Fitting a minibinder to a Rhodobacterales phage tail protein

This site on a phage tail protein from Rhodobacterales is largely helical, with threonines, alanines and a methionine lying among more polar residues. The chemical problem is to cover its nonpolar patches while leaving its hydroxyls, amides and charges with partners or access to water.

Target sequence: MTQLVLNALTDHYNRLRLQCYVVPGITQADGGPLEIYYDPPTNAQGNEIQTRAKGNTALTTLYTVLLLAKDKDGNRLFDDSAGTVQALTENVPGRVLTGIAAAIMTFSDGAKLGNSSSPAPTPDLSTG

Starting binder, 63 residues: SYERIEEIVKEAKDLEEFVRLFKERLIGPEYQNFGSPSFLDEIALVKLEEYLDHRDEERRRNQ

Folding the sequences together gives this model.
């Protein structure tokens, strides 16, 4: 009983980790889509992003991507070097960076994942 | 998944309401003050644009 419950909770949590965002309109050299992986952001990660970005919107987007984007194995895609920051700033359209940041900030799946961290009631959507 | 975005699009009367509902429903309360005041607005607008592009592609695939 206890082990089965722990396994179910662990499996559910693992589905929340390494979510995949397929970056629209970007293909890799091998012809496959660009895939960005991410975990649900933590408060500590949010605080670090705010510290680095110093209230700047474009830097908030940049550091959200730089610090939180991962490959399929859970390793960070981007190091913290000035060269990487410059490349993301100069060679990647801001809309693309914002799309990646948006995926990270929304925990996108068919469920409202924010319920575990949000007390707000879910509005009735049946009238739409 | 774009189903959450689609629900907001159907409910919202204009762009301003879309952004408000997006931030309320899809952004956790612990993230409401992350970054700058306009950061979440830009997040919402990019997700809307991605949804609309996806909807157009789905319509072409389905005829």
């Amino acid at each position: 009983m206890t082990q089965l419950v722990l396994n179910a909770l662990t499996d559910h949590y693992n589905r929340l980790r390494l979510q995949c965002y397929v970056v629209p309109g970007i293909t890799q050299a091998d012809g496959g889509p660009l895939e960005i992986y991410y975990d649900p952001p933590t408060n500590a990660q949010g605080n670090e992003i705010q510290t680095r970005a110093k209230g700047n919107t474009a830097l908030t987007t940049l550091y959200t991507v730089l610090l939180l984007a991962k490959d399929k194995d859970g390793n960070r895609l981007f190091d913290d070097s000035a060269g990487t920051v410059q490349a993301l700033t100069e060679n990647v359209p801001g809309r693309v960076l914002t799309g990646i940041a948006a995926a990270i900030m929304t925990f996108s799946d068919g469920a409202k994942l924010g319920n575990s961290s949000s007390p707000a009631p879910t509005p009735d959507l049946s009238t739409g | 998944s774009y189903e959450r975005i689609e629900e907001i699009v159907k409910e919202a009367k204009d762009l301003e309401e879309f952004v408000r509902l997006f931030k309320e429903r899809l952004i956790g309360p612990e993230y409401q003050n992350f970054g700058s005041p306009s950061f979440l607005d830009e997040i919402a607008l990019v997700k809307l644009e991605e949804y609309l592009d996806h909807r157009d592609e789905e319509r072409r695939r389905n005829q």

Nothing here rests on measurement; all structures and effects are predicted. Each candidate is built on, and compared with, the best design so far, called the reference. Substituted residues belong to the binder, and the residues they contact to the target.

The first candidate combines E30A, S38E and L40F. Loop residue Glu30 grazes Asn43, while in the third helix Ser38 hydrogen-bonds to Thr57 and Leu40 has no lasting contact. Under these substitutions, predicted affinity goes up sharply. The binder shifts, Phe40 packs on Met105, Glu38 only brushes Thr57 and Ala30 sits free. Binder Phe34 also gains Pro41 and Thr42. Added nonpolar burial may explain the gain, though no substitution can be credited alone. This becomes the reference.

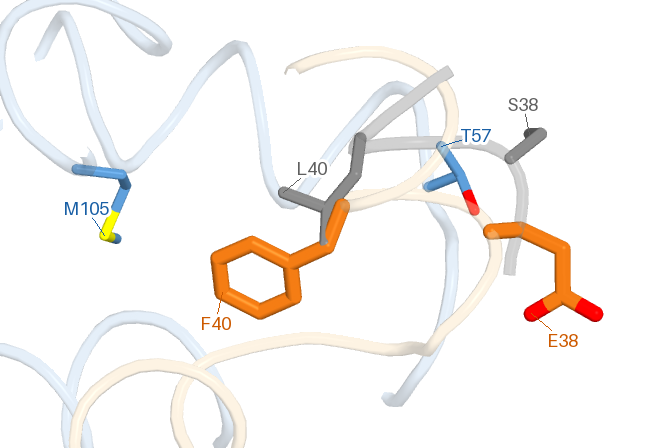
S38E and L40F near target Thr57 and Met105, with old side chains gray, new ones orange and target residues blue. Only one of the repeated predictions is pictured each time, with dashes for its possible hydrogen bonds; the text follows the consensus of the predictions, so the two can differ.

I27M alters a second-helix isoleucine that rests on Thr106. With it installed, the binder is predicted to be far inferior. Met27 contacts Met105 instead, while binder Phe22 and Phe40 lose their packing and Tyr31 its hydrogen bond to the Pro41 backbone. The longer, flexible chain may unsettle its neighbors.

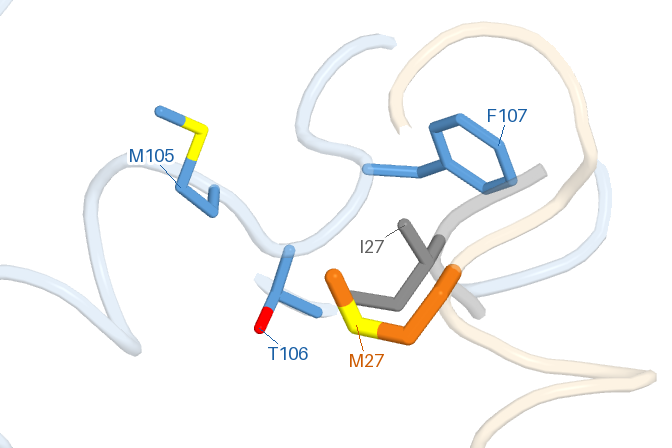
I27M with target Met105, Thr106 and Phe107.

E49G replaces a third-helix glutamate that packs against Arg95 and forms a salt bridge with it. Introduced into the reference, it produces a predicted loss in binding. Gly49 has no steady contact, so the missing charge pair is a likely cause, perhaps compounded by glycine's poor helix propensity.

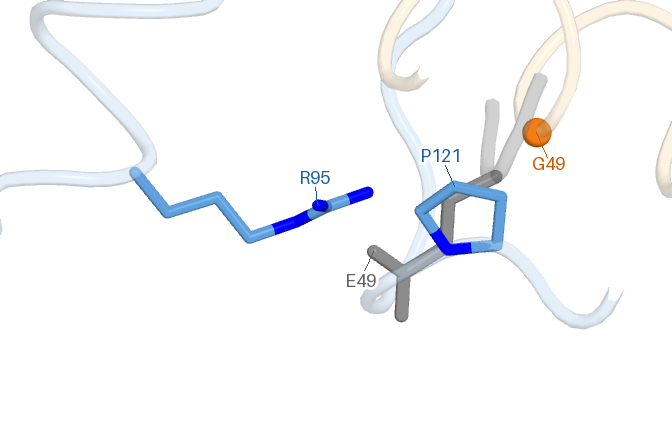
E49G with target Arg95 and Pro121.

Next come S1T, E6F and H54I. Terminal Ser1 shares a backbone hydrogen bond with Gly114; helical Glu6 and His54 have no regular partners. Swapping these in is expected to leave a weaker binder. Thr1 barely reaches Gly114, Phe6 lies on Thr122 and Pro123, and Ile54 stays unengaged. Packing on the target's probably mobile tail may be worth little.

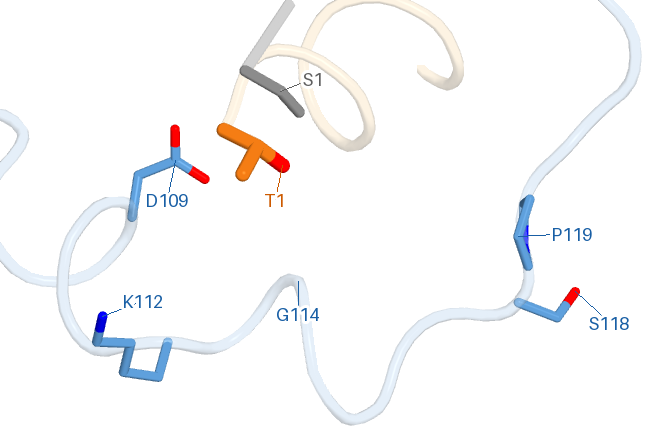
S1T with target Asp109, Lys112 and Gly114.

In the third helix, Glu50 packs on Tyr21 and hydrogen-bonds to it. E50N, compared with the reference, is predicted to reduce affinity greatly. Asn50 bonds to Arg95 instead, and the binder moves. The shorter, neutral side chain apparently cannot replace glutamate as the tyrosine's partner.

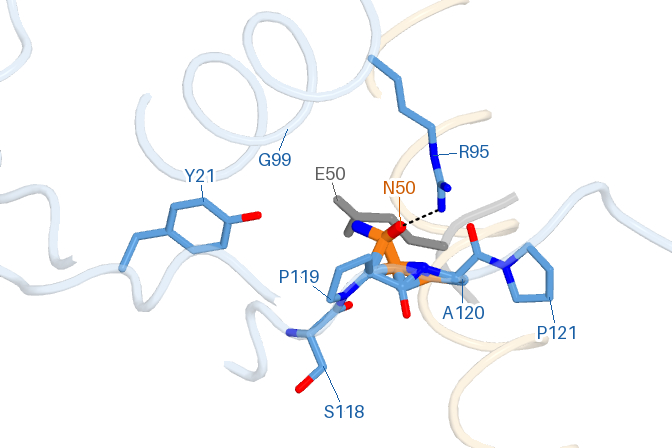
E50N with target Tyr21 and Arg95.

E58I changes a third-helix residue with no stable target contact. Under E58I, computed affinity holds steady. Ile58 is equally unengaged, although the binder shifts and its Val46 meets Arg95. This position seems to lie outside the interface, and the reference stays.

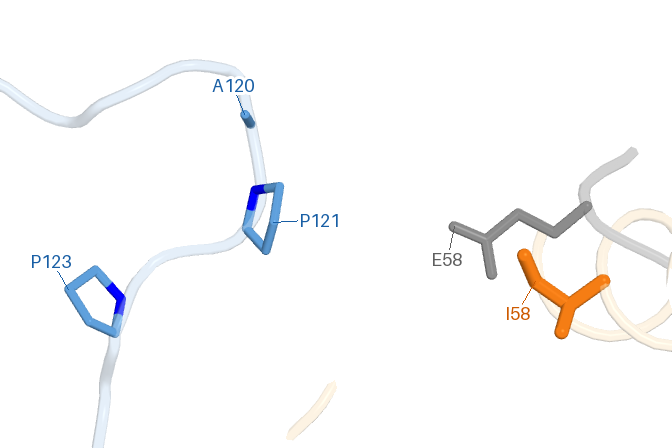
E58I with target Ala120, Pro121 and Pro123.

I27V, G35S and E42R arrive together. Ile27 rests on Thr106, loop Gly35 skims Gln50 and Thr60, and helical Glu42 skims Thr57, Thr61 and Thr98. With these installed, the binder is modelled as equivalent. Ser35 hydrogen-bonds to Thr60 and Arg42 to Thr98, but Val27 keeps only glancing contacts and binder Ser36 loses its bond to Thr57. Gains and losses may cancel; none of the three is kept.

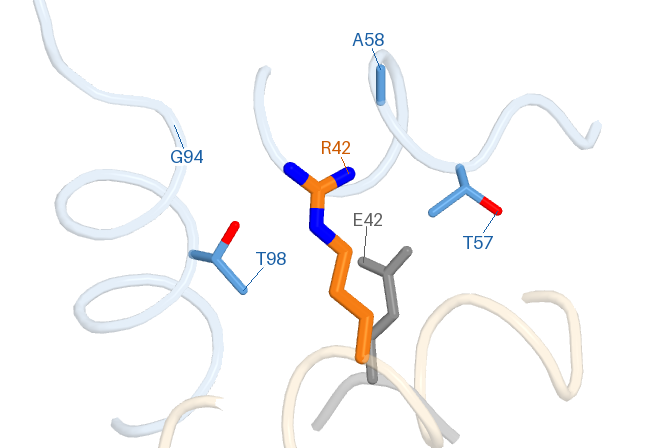
E42R with target Thr57 and Thr98.

Another candidate carries F34V, E49Y and R59H. Loop residue Phe34 lies across Pro41, Thr42, Asn43, Gly46 and Met105, Glu49 pairs with Arg95, and Arg59 has no steady partner. Introduced into the reference, the set produces a large predicted loss. Val34 touches Gly46, Ile49 and Met105 but leaves the Pro41 loop, Tyr49 forms no salt bridge, and His59 stays free. Losing the ring, the charge or both could be responsible.

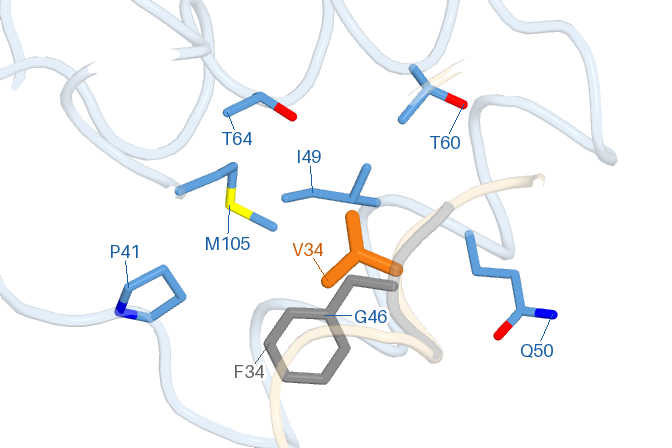
F34V with target Pro41, Gly46, Ile49 and Met105.

I43L concerns a third-helix residue seated on Ala101 and Ala102. Swapping in leucine is expected to make a stronger binder. Leu43 keeps both alanines and reaches Met105, and as the binder resettles, its Leu26 meets Thr106 and its Glu50 meets Pro24. Branching farther from the backbone probably suits this shallow patch. This becomes the reference.

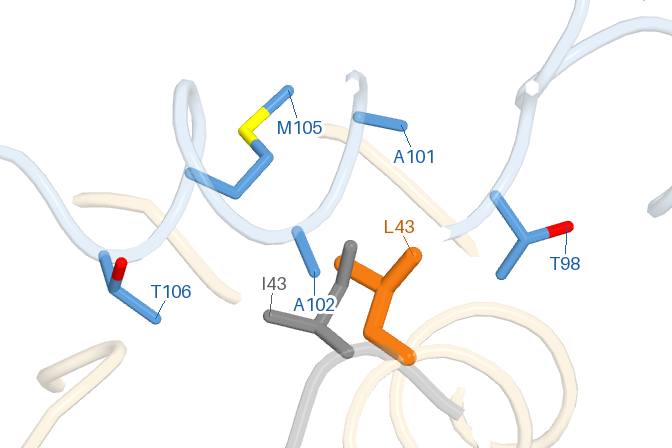
I43L with target Ala101, Ala102 and Met105.

Loop residue Tyr31 hydrogen-bonds to the Pro41 backbone and packs on Pro41, Met105 and Ser108. Y31W, compared with the reference, is predicted to reduce affinity. Trp31 packs on Pro41, Thr42, Gly46 and Met105 without that bond, and binder Phe34 loses Thr42 and Met105. The bigger ring appears to crowd its neighbor.

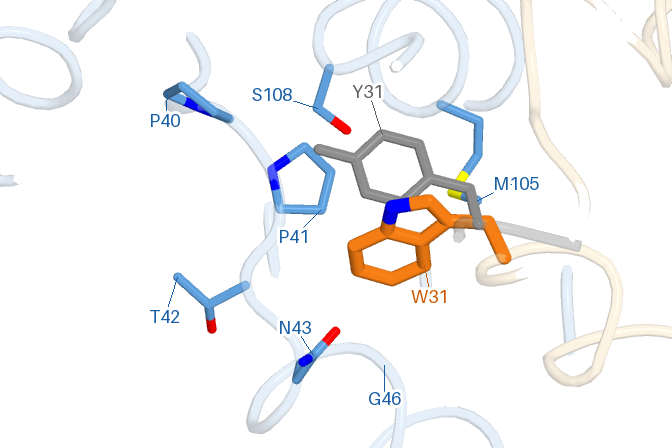
Y31W with target Pro41, Thr42, Gly46 and Met105.

F39Y adds a hydroxyl to a third-helix ring that covers Thr60, Thr61 and Met105. Under F39Y, predicted affinity is essentially unchanged. Tyr39 packs on Thr57, Thr60 and Thr61 and hydrogen-bonds to Thr64, but leaves Met105. The new bond may only repay that loss and the cost of desolvating the hydroxyl. Phe39 stays.

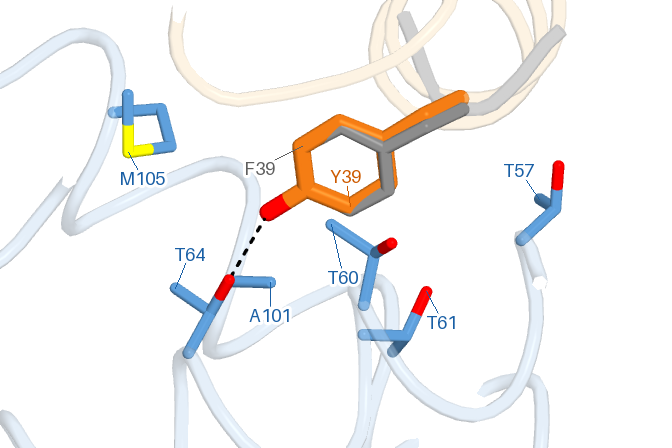
F39Y with target Thr60, Thr61, Thr64 and Met105.

N33Q, S36N and P37E fall in and just after the binder's loop. Asn33 bonds to Gln50 through its backbone, Ser36 bonds to Thr57, and Pro37 has no lasting contact. With these installed, the binder is expected to be equivalent. Asn36 bonds to Thr57 and the Gly55 backbone, Gln33 barely meets Gln50, and Glu37 is free. This looks like an even trade of polar contacts, and it is not carried forward.

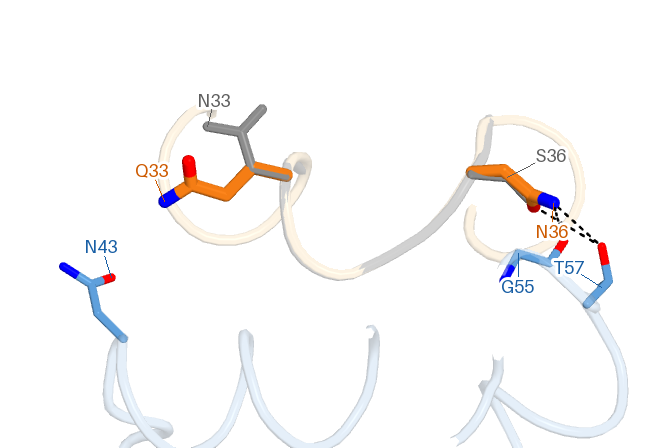
S36N and N33Q with target Asn43, Gly55 and Thr57.

Y2S, F34T and E50Y follow. Tyr2 grazes Pro24, Phe34 spans the Pro41 loop, Gly46 and Met105, and Glu50 engages Tyr21 and Pro24. Introduced into the reference, they produce a large computed loss in binding. Ser2 is unengaged, Thr34 leaves the Pro41 loop, and Tyr50 abandons Tyr21, bonding to the Arg95 backbone. The result echoes earlier changes at positions 34 and 50, without separating their effects.

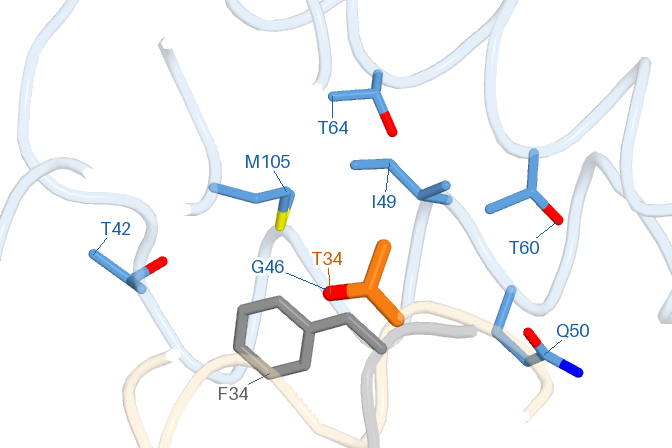
F34T with target Gly46, Ile49 and Met105.

The next candidate has L26V, L43I and K47R. Second-helix Leu26 touches Thr106, Leu43 covers Ala101, Ala102 and Met105, and Lys47 brushes Tyr21 and Ala102. Swapping these in should, by prediction, leave a much weaker binder. Val26 retains Thr106 and Arg47 packs on Ala102, but Ile43 and binder Ile27 both lose Met105. Undoing I43L probably explains part of the drop.

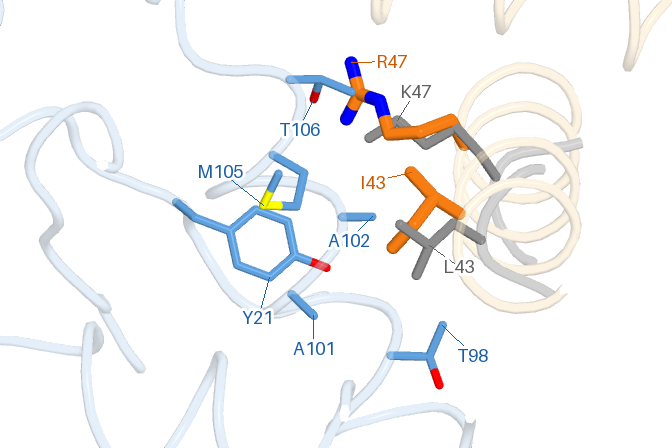
L43I and K47R with target Ala101, Ala102 and Met105.

I27F, S36Q and F39Q replace an isoleucine on Met105, a serine bonded to Thr57 and the ring over Thr60, Thr61 and Met105. Compared with the reference, they are predicted to reduce affinity severely. No reliable binding arrangement emerges, so there are no new contacts to explain the result.

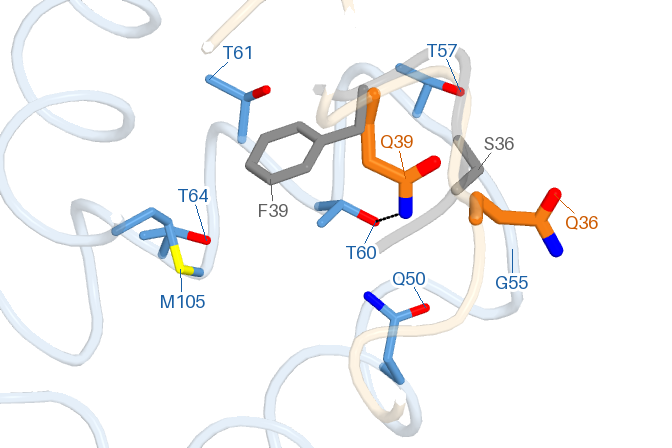
F39Q and S36Q with target Thr57, Thr60, Thr61 and Met105.

L43F puts a ring in place of the leucine on Ala101, Ala102 and Met105. Under L43F, predicted affinity goes down steeply. Phe43 keeps these partners and adds Thr98, but binder Phe39 loses Met105 and Phe34 loses Thr42 and Asn43. The extra bulk likely displaces neighboring packing.

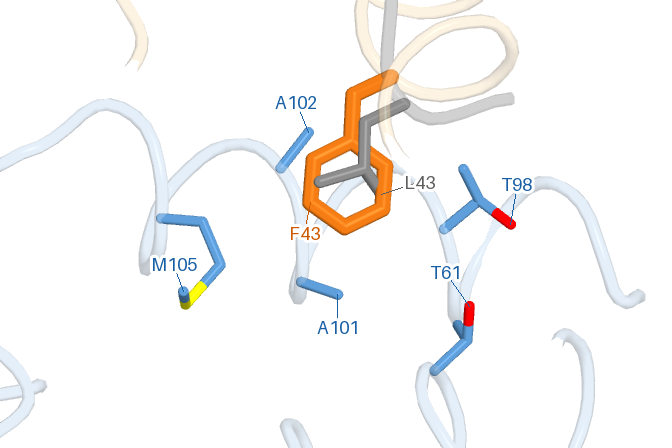
L43F with target Thr98, Ala101, Ala102 and Met105.

E42D shortens a glutamate that just reaches Thr57 and Thr98. With it installed, the binder is predicted to be equivalent. Asp42 makes the same faint contacts despite a shift of the binder, suggesting little depends on length here. Glu42 stays.

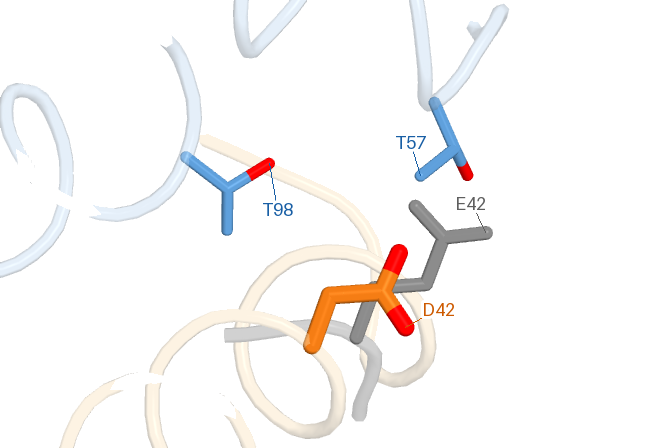
E42D with target Thr57 and Thr98.

L43Y again replaces the leucine over Ala101, Ala102 and Met105. Introduced into the reference, it produces a large predicted loss. Tyr43 keeps those partners, adds Thr98 and hydrogen-bonds to Thr61, yet binder Phe39 loses Thr61 and Phe34 again loses Thr42 and Asn43. As with phenylalanine, the ring seems too large.

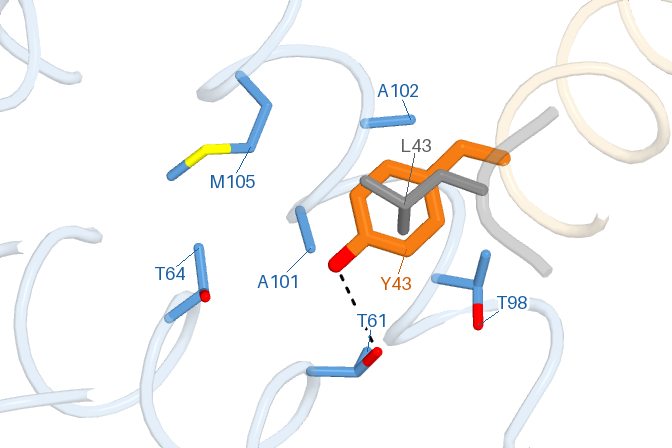
L43Y with target Thr61, Thr98, Ala101 and Met105.

The best design carries E30A, S38E, L40F and I43L, and is predicted to bind far better than the start, with a confidently modelled interface.

Final sequence: SYERIEEIVKEAKDLEEFVRLFKERLIGPAYQNFGSPEFFDELALVKLEEYLDHRDEERRRNQ

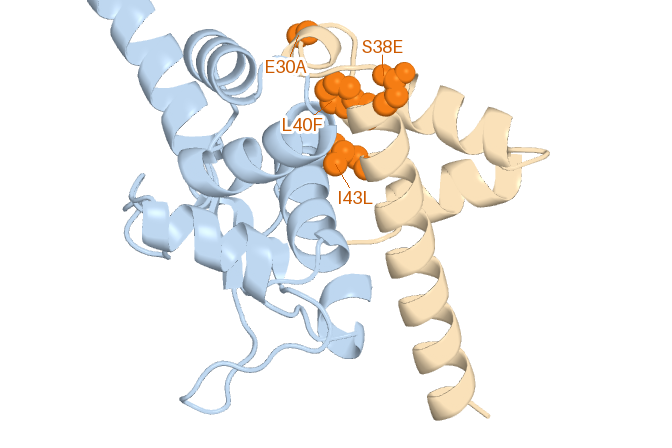
The final complex, with the target pale blue, the binder pale orange and side chains that differ from the start as orange spheres.

The predictions favor a close-fitting nonpolar cluster around target Met105, built from binder Ile27, Tyr31, Phe34, Phe39, Phe40 and Leu43. Position 43 prefers leucine to isoleucine or an aromatic ring, 27 prefers isoleucine to methionine, and 39 accepts phenylalanine or tyrosine. Against the target's Pro41 loop, they favor a hydrogen-bonding tyrosine at 31 and, on evidence from combined substitutions only, phenylalanine at 34. Glutamates at 49 and 50 suit target Arg95 and Tyr21, while binder positions 42 and 58 look tolerant. They disfavor giving up those glutamates, or adding bulk that wins contacts for one residue at its neighbors' expense.